Editing a minibinder against a Pseudomonas DUF1566 domain-containing protein

Target sequence: MNAQAQGNPLLVAPEIGQVWIGQGGIYLGLRQYPEGLCHLIAAAEDLSGRYAYGDYGKKVEAVSRTDGRANTEILLAREGKHPAAIAAAKLECEGHQDFYLPSIGELHHAWQFAPESFATNWWYWSSSQSSANHAYILDFAGGWLYGYGKYNERLVRPVRRFLQ

Starting binder, 82 residues: ESAEEAVLNYADKYFRLMSKEDREAYQRKFYAILHRIRKSGNKIAAGTASEEDYEEFIRALKELVALLKEIKRVGEAYAAAQ

The two are predicted to dock like this:
């Protein structure tokens, strides 16, 4: 960034685990994606309420363990079938509307680098399907993942990313 | 179908019949037992298990079977009440 970026907190990444004012939440650090190295941001709080992954029994193509934006696009294309993905994609925060339901790998990344803001008594939905009946959740108590029945309602913490 | 997926499907068959309250209570117990099996089982597979780890593995498996019988019983009671 040029001289205009110096001293502007909106343009300078904070330490991992801190709120990045202007970017929609907590900074999770850098992560490699198909488009390049990206900053990953988690919403500062869980969405209110609980949401189902949705469409228990139906095999879908949202199978990436690393790219929740791609998974979320697939889930949203199945109009109304996936409440957790819909809720994540609806979030608007600090002018950003590009939030999505994180993949299991993005949730695990959050556990590794900034676990303090996440609940440890409640599981979080990922966008990553494991079978027709199950999708992955993450348990932040130990970074453990389980296949969990798509009909169950759990927490959603949207994330977004942008190129470094 | 893996053995783990088969167990998950078996339990989900009955969980889906239950009230939300009962389902969540049984799921908490169920997944806690699965975690114990995974933890002790990983030590056995890695060759680092103590005698206590083997005993825990067997104990958790026995508890799983007992819990699955209860999950079936409760789910069937819900189905009969429809």
């Amino acid at each position: 960034m040029n001289a205009q970026a110096q001293g502007n907190p909106l343009l300078v990444a904070p330490e991992i685990g801190q709120v990045w004012i202007g970017q929609g939440g907590i900074y999770l650090g850098l992560r490699q994606y198909p488009e390049g190295l990206c900053h990953l941001i988690a919403a500062a709080e869980d969405l209110s309420g609980r949401y189902a992954y949705g469409d228990y029994g139906k095999k879908v193509e949202a199978v990436s363990r690393t790219d929740g934006r791609a998974n979320t696009e697939i889930l949203l294309a199945r109009e109304g079938k996936h409440p957790a993905a819909i809720a994540a994609a609806k979030l608007e925060c600090e002018g950003h509307q590009d939030f999505y339901l994180p993949s299991i790998g993005e949730l695990h990344h959050a556990w590794q680098f900034a676990p303090e803001s996440f609940a440890t008594n409640w599981w979080y939905w990922s966008s990553s399907q494991s079978s027709a009946n199950h999708a992955y959740i993450l348990d932040f108590a130990g970074g453990w993942l389980y296949g969990y029945g798509k009909y169950n309602e759990r927490l959603v913490r949207p994330v977004r990313r942008f190129l470094q | 179908e893996s053995a783990e997926e088969a167990v998950l499907n078996y339990a989900d068959k009955y969980f889906r019949l239950m009230s939300k309250e009962d389902r969540e209570a049984y799921q908490r117990k169920f997944y806690a037992i699965l975690h114990r099996i995974r933890k002790s089982g990983n030590k056995i597979a890695a060759g680092t298990a103590s005698e206590e780890d083997y005993e825990e593995f067997i104990r958790a498996l026995k508890e799983l079977v007992a819990l699955l019988k209860e999950i079936k019983r409760v789910g069937e009671a819900y189905a009969a009440a429809q």

The site lay across the target's strands, which supplied His134, Asp139 and the stretch from Trp144 to Gly149, and the adjoining loops, which supplied Arg50, Tyr56, Trp123, Asn133 and Tyr151 to Arg154, among others. The binder's first helix met the region around Asn133, His134 and Tyr151, while its second ran from Glu153 across the aromatic side chains to Trp144.

All structures and changes in binding described here were predicted by computation, and none was observed experimentally. Each mutant was made from, and compared with, the best design so far, called the reference, which at first was the starting binder.

1. Asp53→Thr altered the binder's third helix, where the aspartate had no lasting contact with the target. The mutant was predicted to bind much worse and was set aside. Threonine made no such contact either, but binder Gln27 traded target Tyr148 and Tyr151 for Arg154, and binder Arg28 reached the backbone of target Asn121. The effect was presumably indirect, and the contacts did not show how it arose.

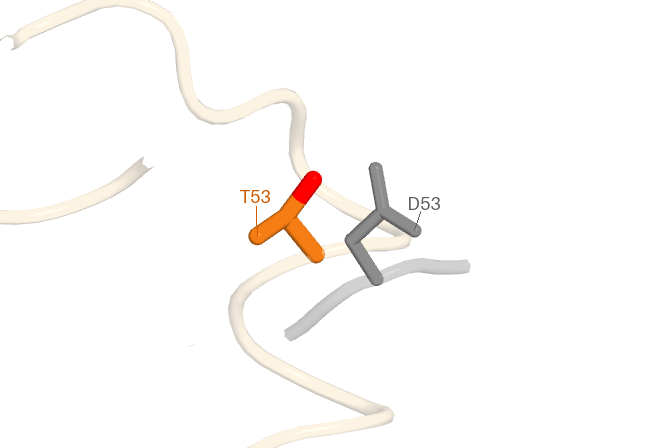
Asp53→Thr, with the old side chain gray and the new one orange; target residues, blue in these close-ups, are too distant to appear here. In every panel, a dashed line is a polar contact in that particular model; the text counts only contacts that most of the models share.

2. Asn9→Leu replaced a side chain in the binder's first helix that hydrogen-bonded to target Asn133. This edit was predicted to be very harmful and was dropped. Leucine lay against target Asn133 and His134, but its hydrocarbon side chain cannot form hydrogen bonds. Nonpolar contact was apparently a poor substitute on this polar patch.

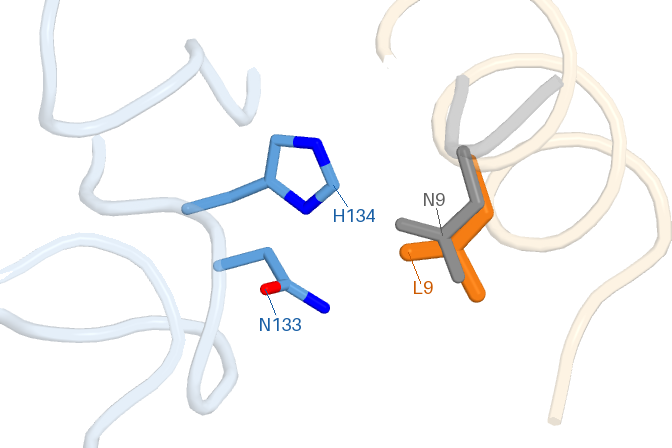
Asn9→Leu beside target Asn133 and His134.

3. Ser19→Asn changed a binder loop residue that did not consistently touch the target. The prediction was that the edit was harmless but no improvement, so the reference stood. Asparagine also stayed clear of the target. Elsewhere, binder Arg38 gained contact with target Trp144 and binder Arg23 lost contact with target Tyr151, with no evident net effect.

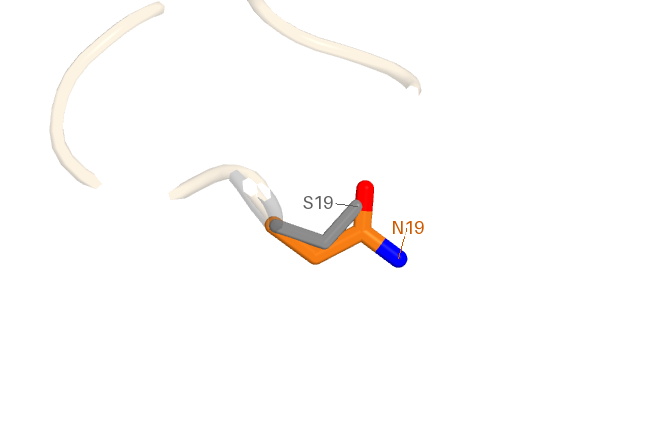
Ser19→Asn, with no target residue near enough to draw.

4. Lys20→Tyr, early in the binder's second helix, removed a lysine that formed a salt bridge with target Glu153. The mutant was predicted to bind better and became the reference. Tyrosine found no persistent partner on the target in this model, so the contacts left the gain unexplained. The salt bridge was evidently dispensable, perhaps because exposed charges are already well satisfied by water.

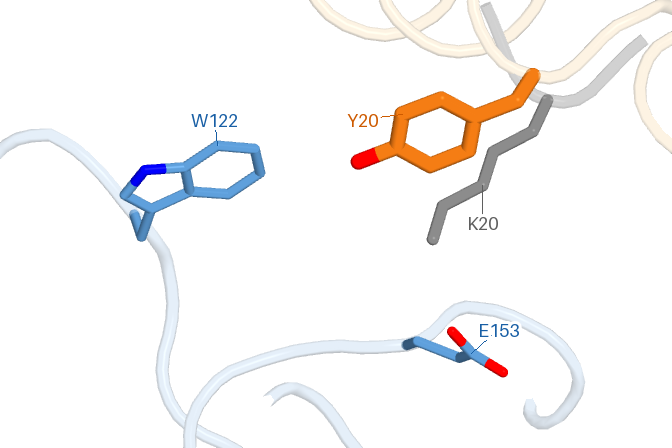
Lys20→Tyr with target Trp122 and Glu153.

5. Asn9→Val, made with Tyr20 now in place, again replaced the binder's hydrogen-bond partner for target Asn133. Much worse binding was predicted, and Asn9 stayed. Valine only grazed target Asn133 and His134. Binder Glu5 picked up a hydrogen bond to Asn133 and binder Asp12 met target Tyr56, but these did not compensate. Valine probably suffered from lacking a polar group, and its branching also suits helices poorly.

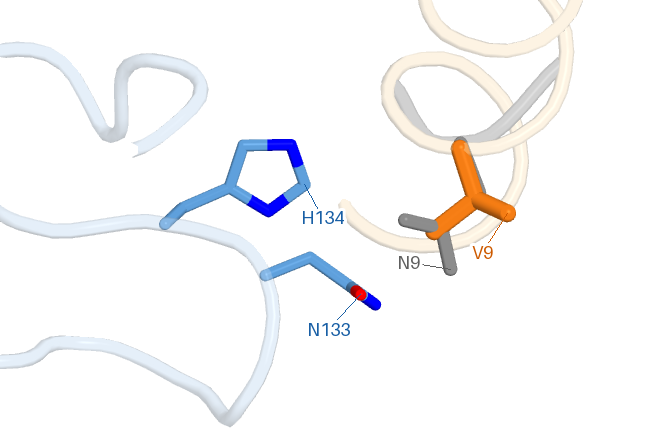
Asn9→Val next to target Asn133 and His134.

6. Asn9→Leu was repeated on the Tyr20 reference, exchanging the same amide that bonded to target Asn133. Here too the edit was predicted to be very harmful and was discarded. Leucine again rested on target Asn133 and His134, while binder Gln27 lost its hydrogen bond to target Tyr151. The same result in both backgrounds suggested a local need for asparagine's polar contact.

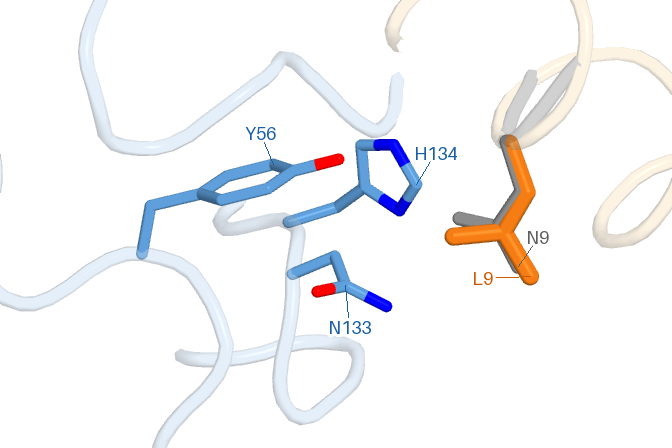
Asn9→Leu with target Tyr56, Asn133 and His134.

7. Leu8→Asn changed a first-helix residue of the binder that leaned against the ring of target His134. This mutant was predicted to bind worse and was not kept. Asparagine merely brushed target His134 and Gly147, and binder Tyr31 lost its hydrogen bond to the Gly147 backbone. A smaller, polar side chain probably covered the histidine less well. Neighbouring binder positions thus seemed to need opposite chemistry, nonpolar at 8 and polar at 9.

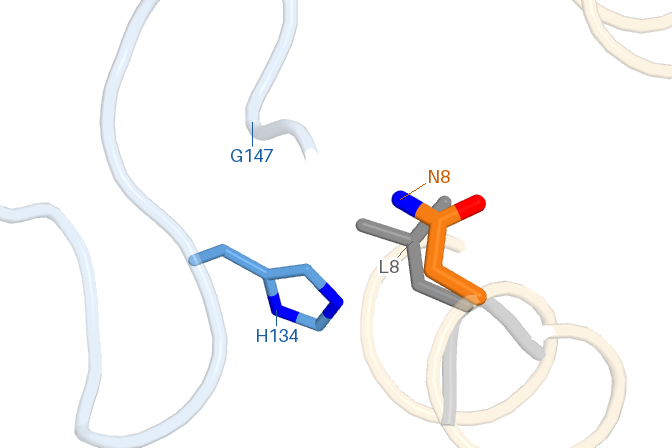
Leu8→Asn near target His134 and Gly147.

8. Tyr31→Trp enlarged a ring in the binder's second helix that sat among target Trp123, Tyr146 and Tyr148 and hydrogen-bonded to the backbone of Gly147. The edit was predicted to be strongly harmful, leaving the reference unchanged. Tryptophan kept the target tyrosines but lost Trp123 and the backbone bond. Binder Arg28 took up contact with Trp123, and binder Gln27 exchanged its hydrogen bonds to target Tyr148 and Tyr151 for Arg154. The fused ring was probably too bulky to settle into this aromatic cluster.

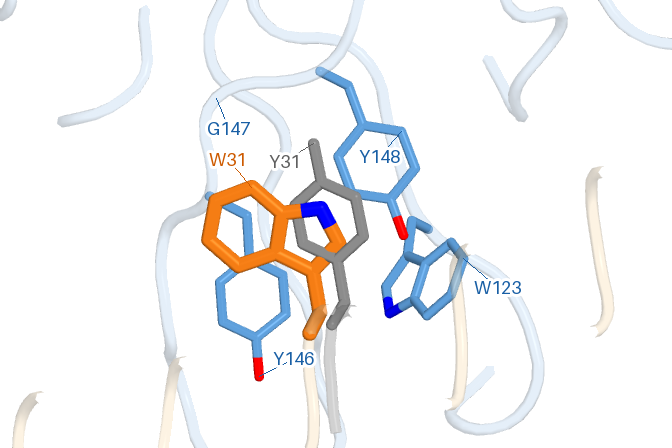
Tyr31→Trp among target Trp123, Tyr146, Gly147 and Tyr148.

9. Arg23→Lys replaced a second-helix arginine of the binder that lay against target Tyr151. The mutant was predicted to bind about as well as the reference, which was retained. Lysine gave up the Tyr151 contact and hydrogen-bonded to target Asn152 instead. Another long, positively charged side chain could apparently serve here, even with a different partner.

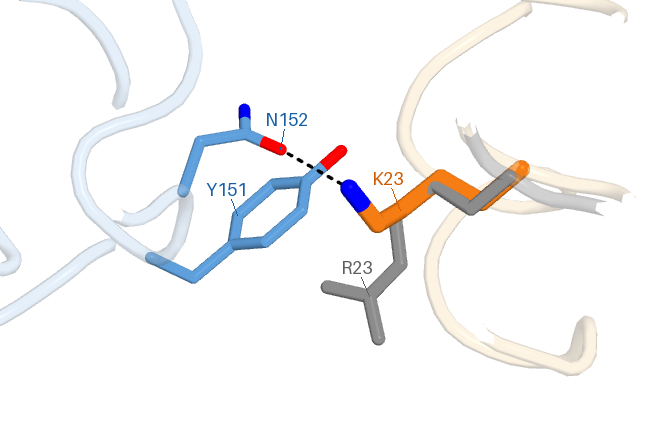
Arg23→Lys beside target Tyr151 and Asn152.

10. Asp12→Gln altered a residue in the binder's first helix that hydrogen-bonded to target His134 and Tyr151 and also pressed against the latter. Binding was predicted to be far worse, so the edit was rejected. Glutamine touched target Tyr56, His134 and Tyr151 and kept the bond to Tyr151, but the bond to His134 disappeared, as did that from binder Gln27 to Tyr151. The short, charged carboxylate was probably better placed to accept a hydrogen bond from the histidine than a longer, neutral amide.

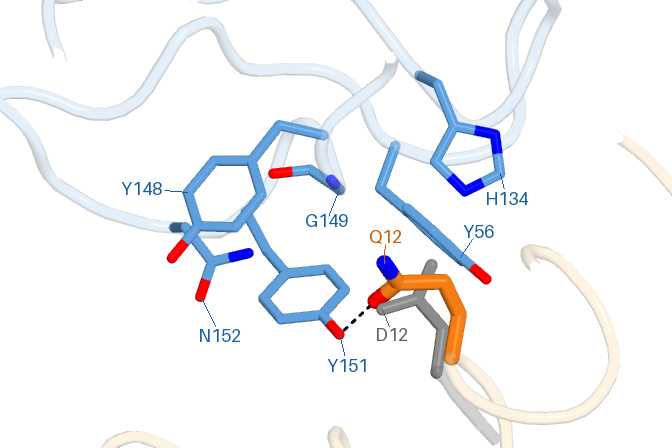
Asp12→Gln with target Tyr56, His134, Tyr148, Gly149, Tyr151 and Asn152.

11. Asp12→Tyr put an aromatic ring in place of the same binder carboxylate, the link between target His134 and Tyr151. This was also predicted to be very harmful, and Asp12 remained. Tyrosine lay against target His134, Gly149 and Tyr151 and hydrogen-bonded to Asn152 and the Gly149 backbone. However, the aspartate's hydrogen bonds were gone, and binder Gln27 came away from target Tyr148. As with glutamine, new contacts seemingly could not replace the charge and the bond to His134.

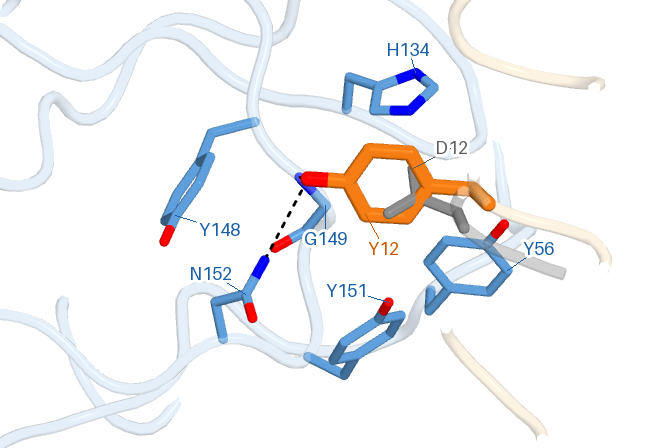
Asp12→Tyr with target Tyr56, His134, Tyr148, Gly149, Tyr151 and Asn152.

12. Asn9→Tyr set a large ring where the binder's amide had hydrogen-bonded to target Asn133. The mutant was predicted to bind much worse and was not carried forward. Tyrosine rested against Asn133 without bonding to it. Its hydroxyl sits much farther from the backbone than asparagine's amide and likely overshot the partner.

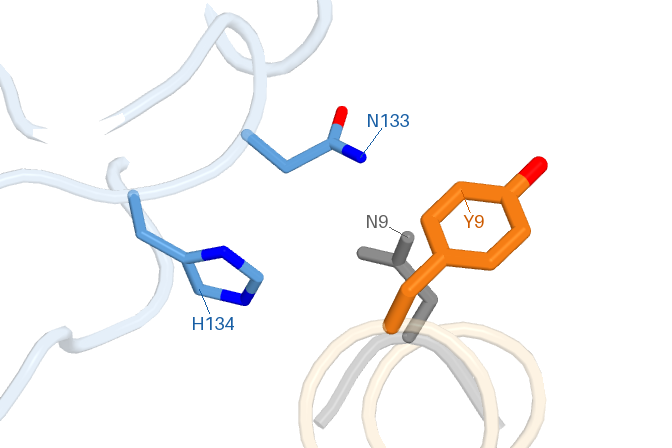
Asn9→Tyr beside target Asn133 and His134.

13. Arg16→Glu reversed the charge of a first-helix binder residue that contacted target Tyr56 and Tyr151. The reversal was predicted to be harmful, and the arginine was kept. Glutamate touched only Tyr56, and binder Gln27 lost its hydrogen bond to Tyr151. Arginine's length and flat, positive end suit the faces of aromatic rings, which may be why a shorter acid did less well.

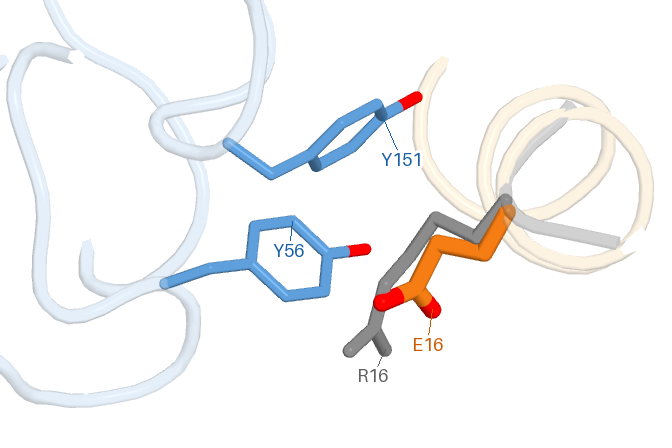
Arg16→Glu with target Tyr56 and Tyr151.

14. Asn9→Gln lengthened by a single carbon the binder side chain that bonded to target Asn133. A large loss of binding was predicted, so the reference stood. Glutamine made only glancing contact with target Asn133 and His134, and the hydrogen bond was absent. Every replacement at this position had lost that bond, suggesting that it took both an amide and the reach of asparagine.

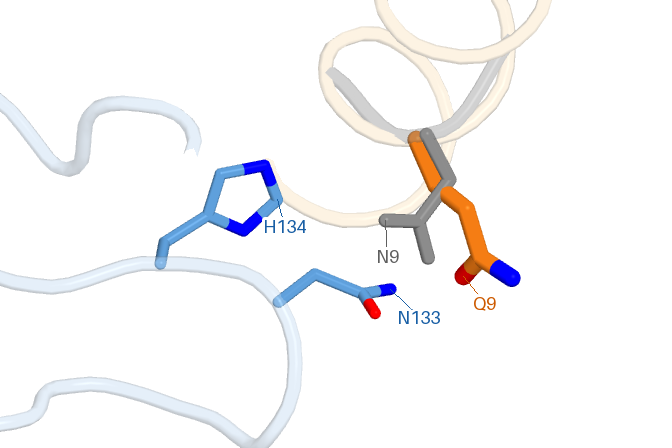
Asn9→Gln near target Asn133 and His134.

15. Arg23→Asn shortened and neutralized the binder residue that lay against target Tyr151. The edit was predicted to be very harmful and was abandoned. Asparagine scarcely reached target Tyr151 or Asn152. Since lysine had been tolerated, this position probably needed length, positive charge or both, which these mutants could not separate.

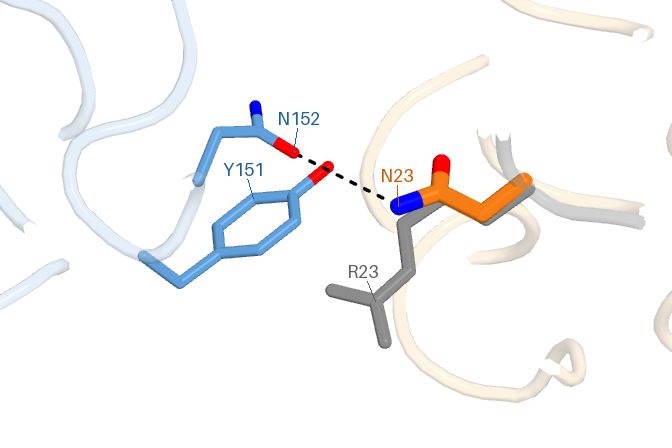
Arg23→Asn near target Tyr151 and Asn152.

16. Tyr31→His placed a smaller ring at the binder position that touched target Trp123, Tyr146 and Tyr148 and bonded to the Gly147 backbone. This edit was predicted to be helpful, and the mutant became the reference. Histidine kept those aromatic neighbours and traded the backbone bond for hydrogen bonds to target Asp139 and Tyr148. Binder Leu8 gained contact with Tyr148, which binder Gln27 no longer hydrogen-bonded. Binder Asn9 replaced Glu5 in bonding to target His134, and binder Glu24 switched its salt bridge from target Arg154 to Arg50. A compact ring with polar nitrogens plausibly fitted the cluster and reached its polar groups in a way that tryptophan could not.

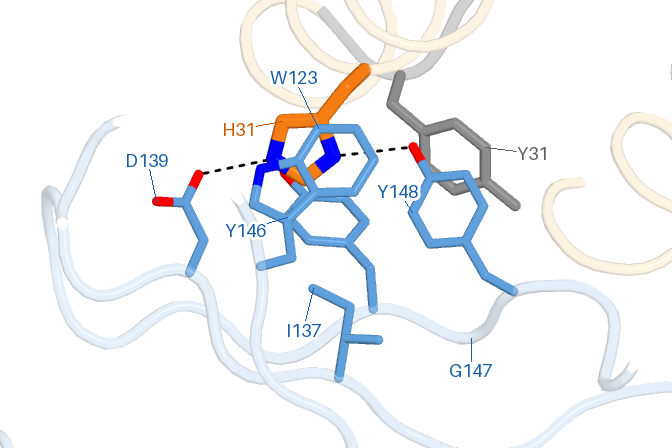
Tyr31→His among target Trp123, Ile137, Asp139, Tyr146, Gly147 and Tyr148.

17. Tyr20→Glu replaced the binder tyrosine that, in the reference carrying His31, hydrogen-bonded to target Arg50. The edit was predicted to be harmless but brought no gain, so Tyr20 stayed. Glutamate lost that bond and sat near the like charge of target Glu153. The contacts did not explain this tolerance, although lysine, tyrosine and glutamate together suggested that charge pairing with Glu153 mattered little.

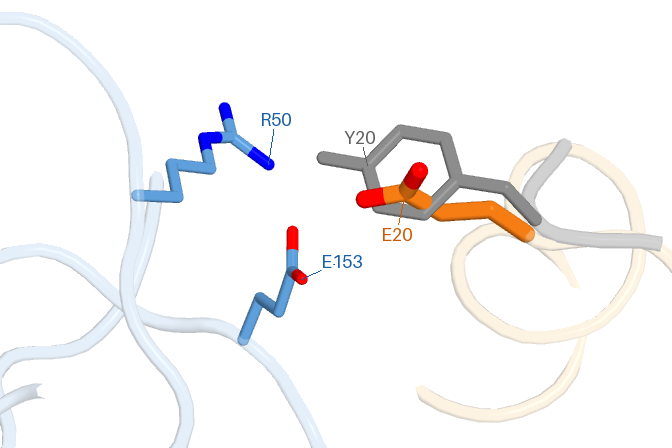
Tyr20→Glu with target Arg50 and Glu153.

The best design overall was mutant 16, carrying Lys20→Tyr/Tyr31→His. It was predicted to bind far better than the starting binder, and its interface was modelled with confidence.

Final binder: ESAEEAVLNYADKYFRLMSYEDREAYQRKFHAILHRIRKSGNKIAAGTASEEDYEEFIRALKELVALLKEIKRVGEAYAAAQ

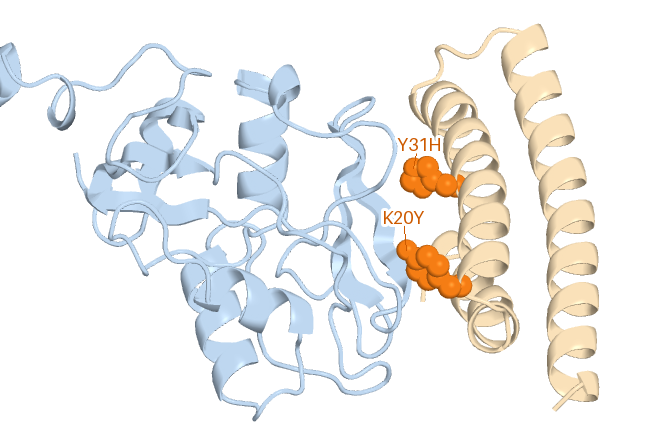
The whole final complex, with the target pale blue, the binder pale orange and the side chains that differ from the start as orange spheres.

For this target, the predictions favored short polar side chains on the binder's first helix: Asn9 for target Asn133 and His134, and Asp12 for target His134 and Tyr151. Beside them, they favored nonpolar Leu8 against target His134 and Tyr148, and long, positive Arg16 against target Tyr56 and Tyr151. On the second helix, they favored arginine or lysine at 23 and a compact, hydrogen-bonding histidine at 31, among target Trp123, Asp139, Tyr146 and Tyr148. Position 20 was more permissive, with tyrosine preferred to lysine and glutamate about equal to tyrosine. Binder Gln27, His35 and Arg38 also contacted the aromatic patch but were never edited, so their preferences remained untested.

The predictions argued against nonpolar or longer side chains at binder position 9, larger neutral ones at 12, asparagine at 8 or 23, glutamate at 16 and tryptophan at 31. They also disfavored threonine at 53, even though that position lay away from the interface.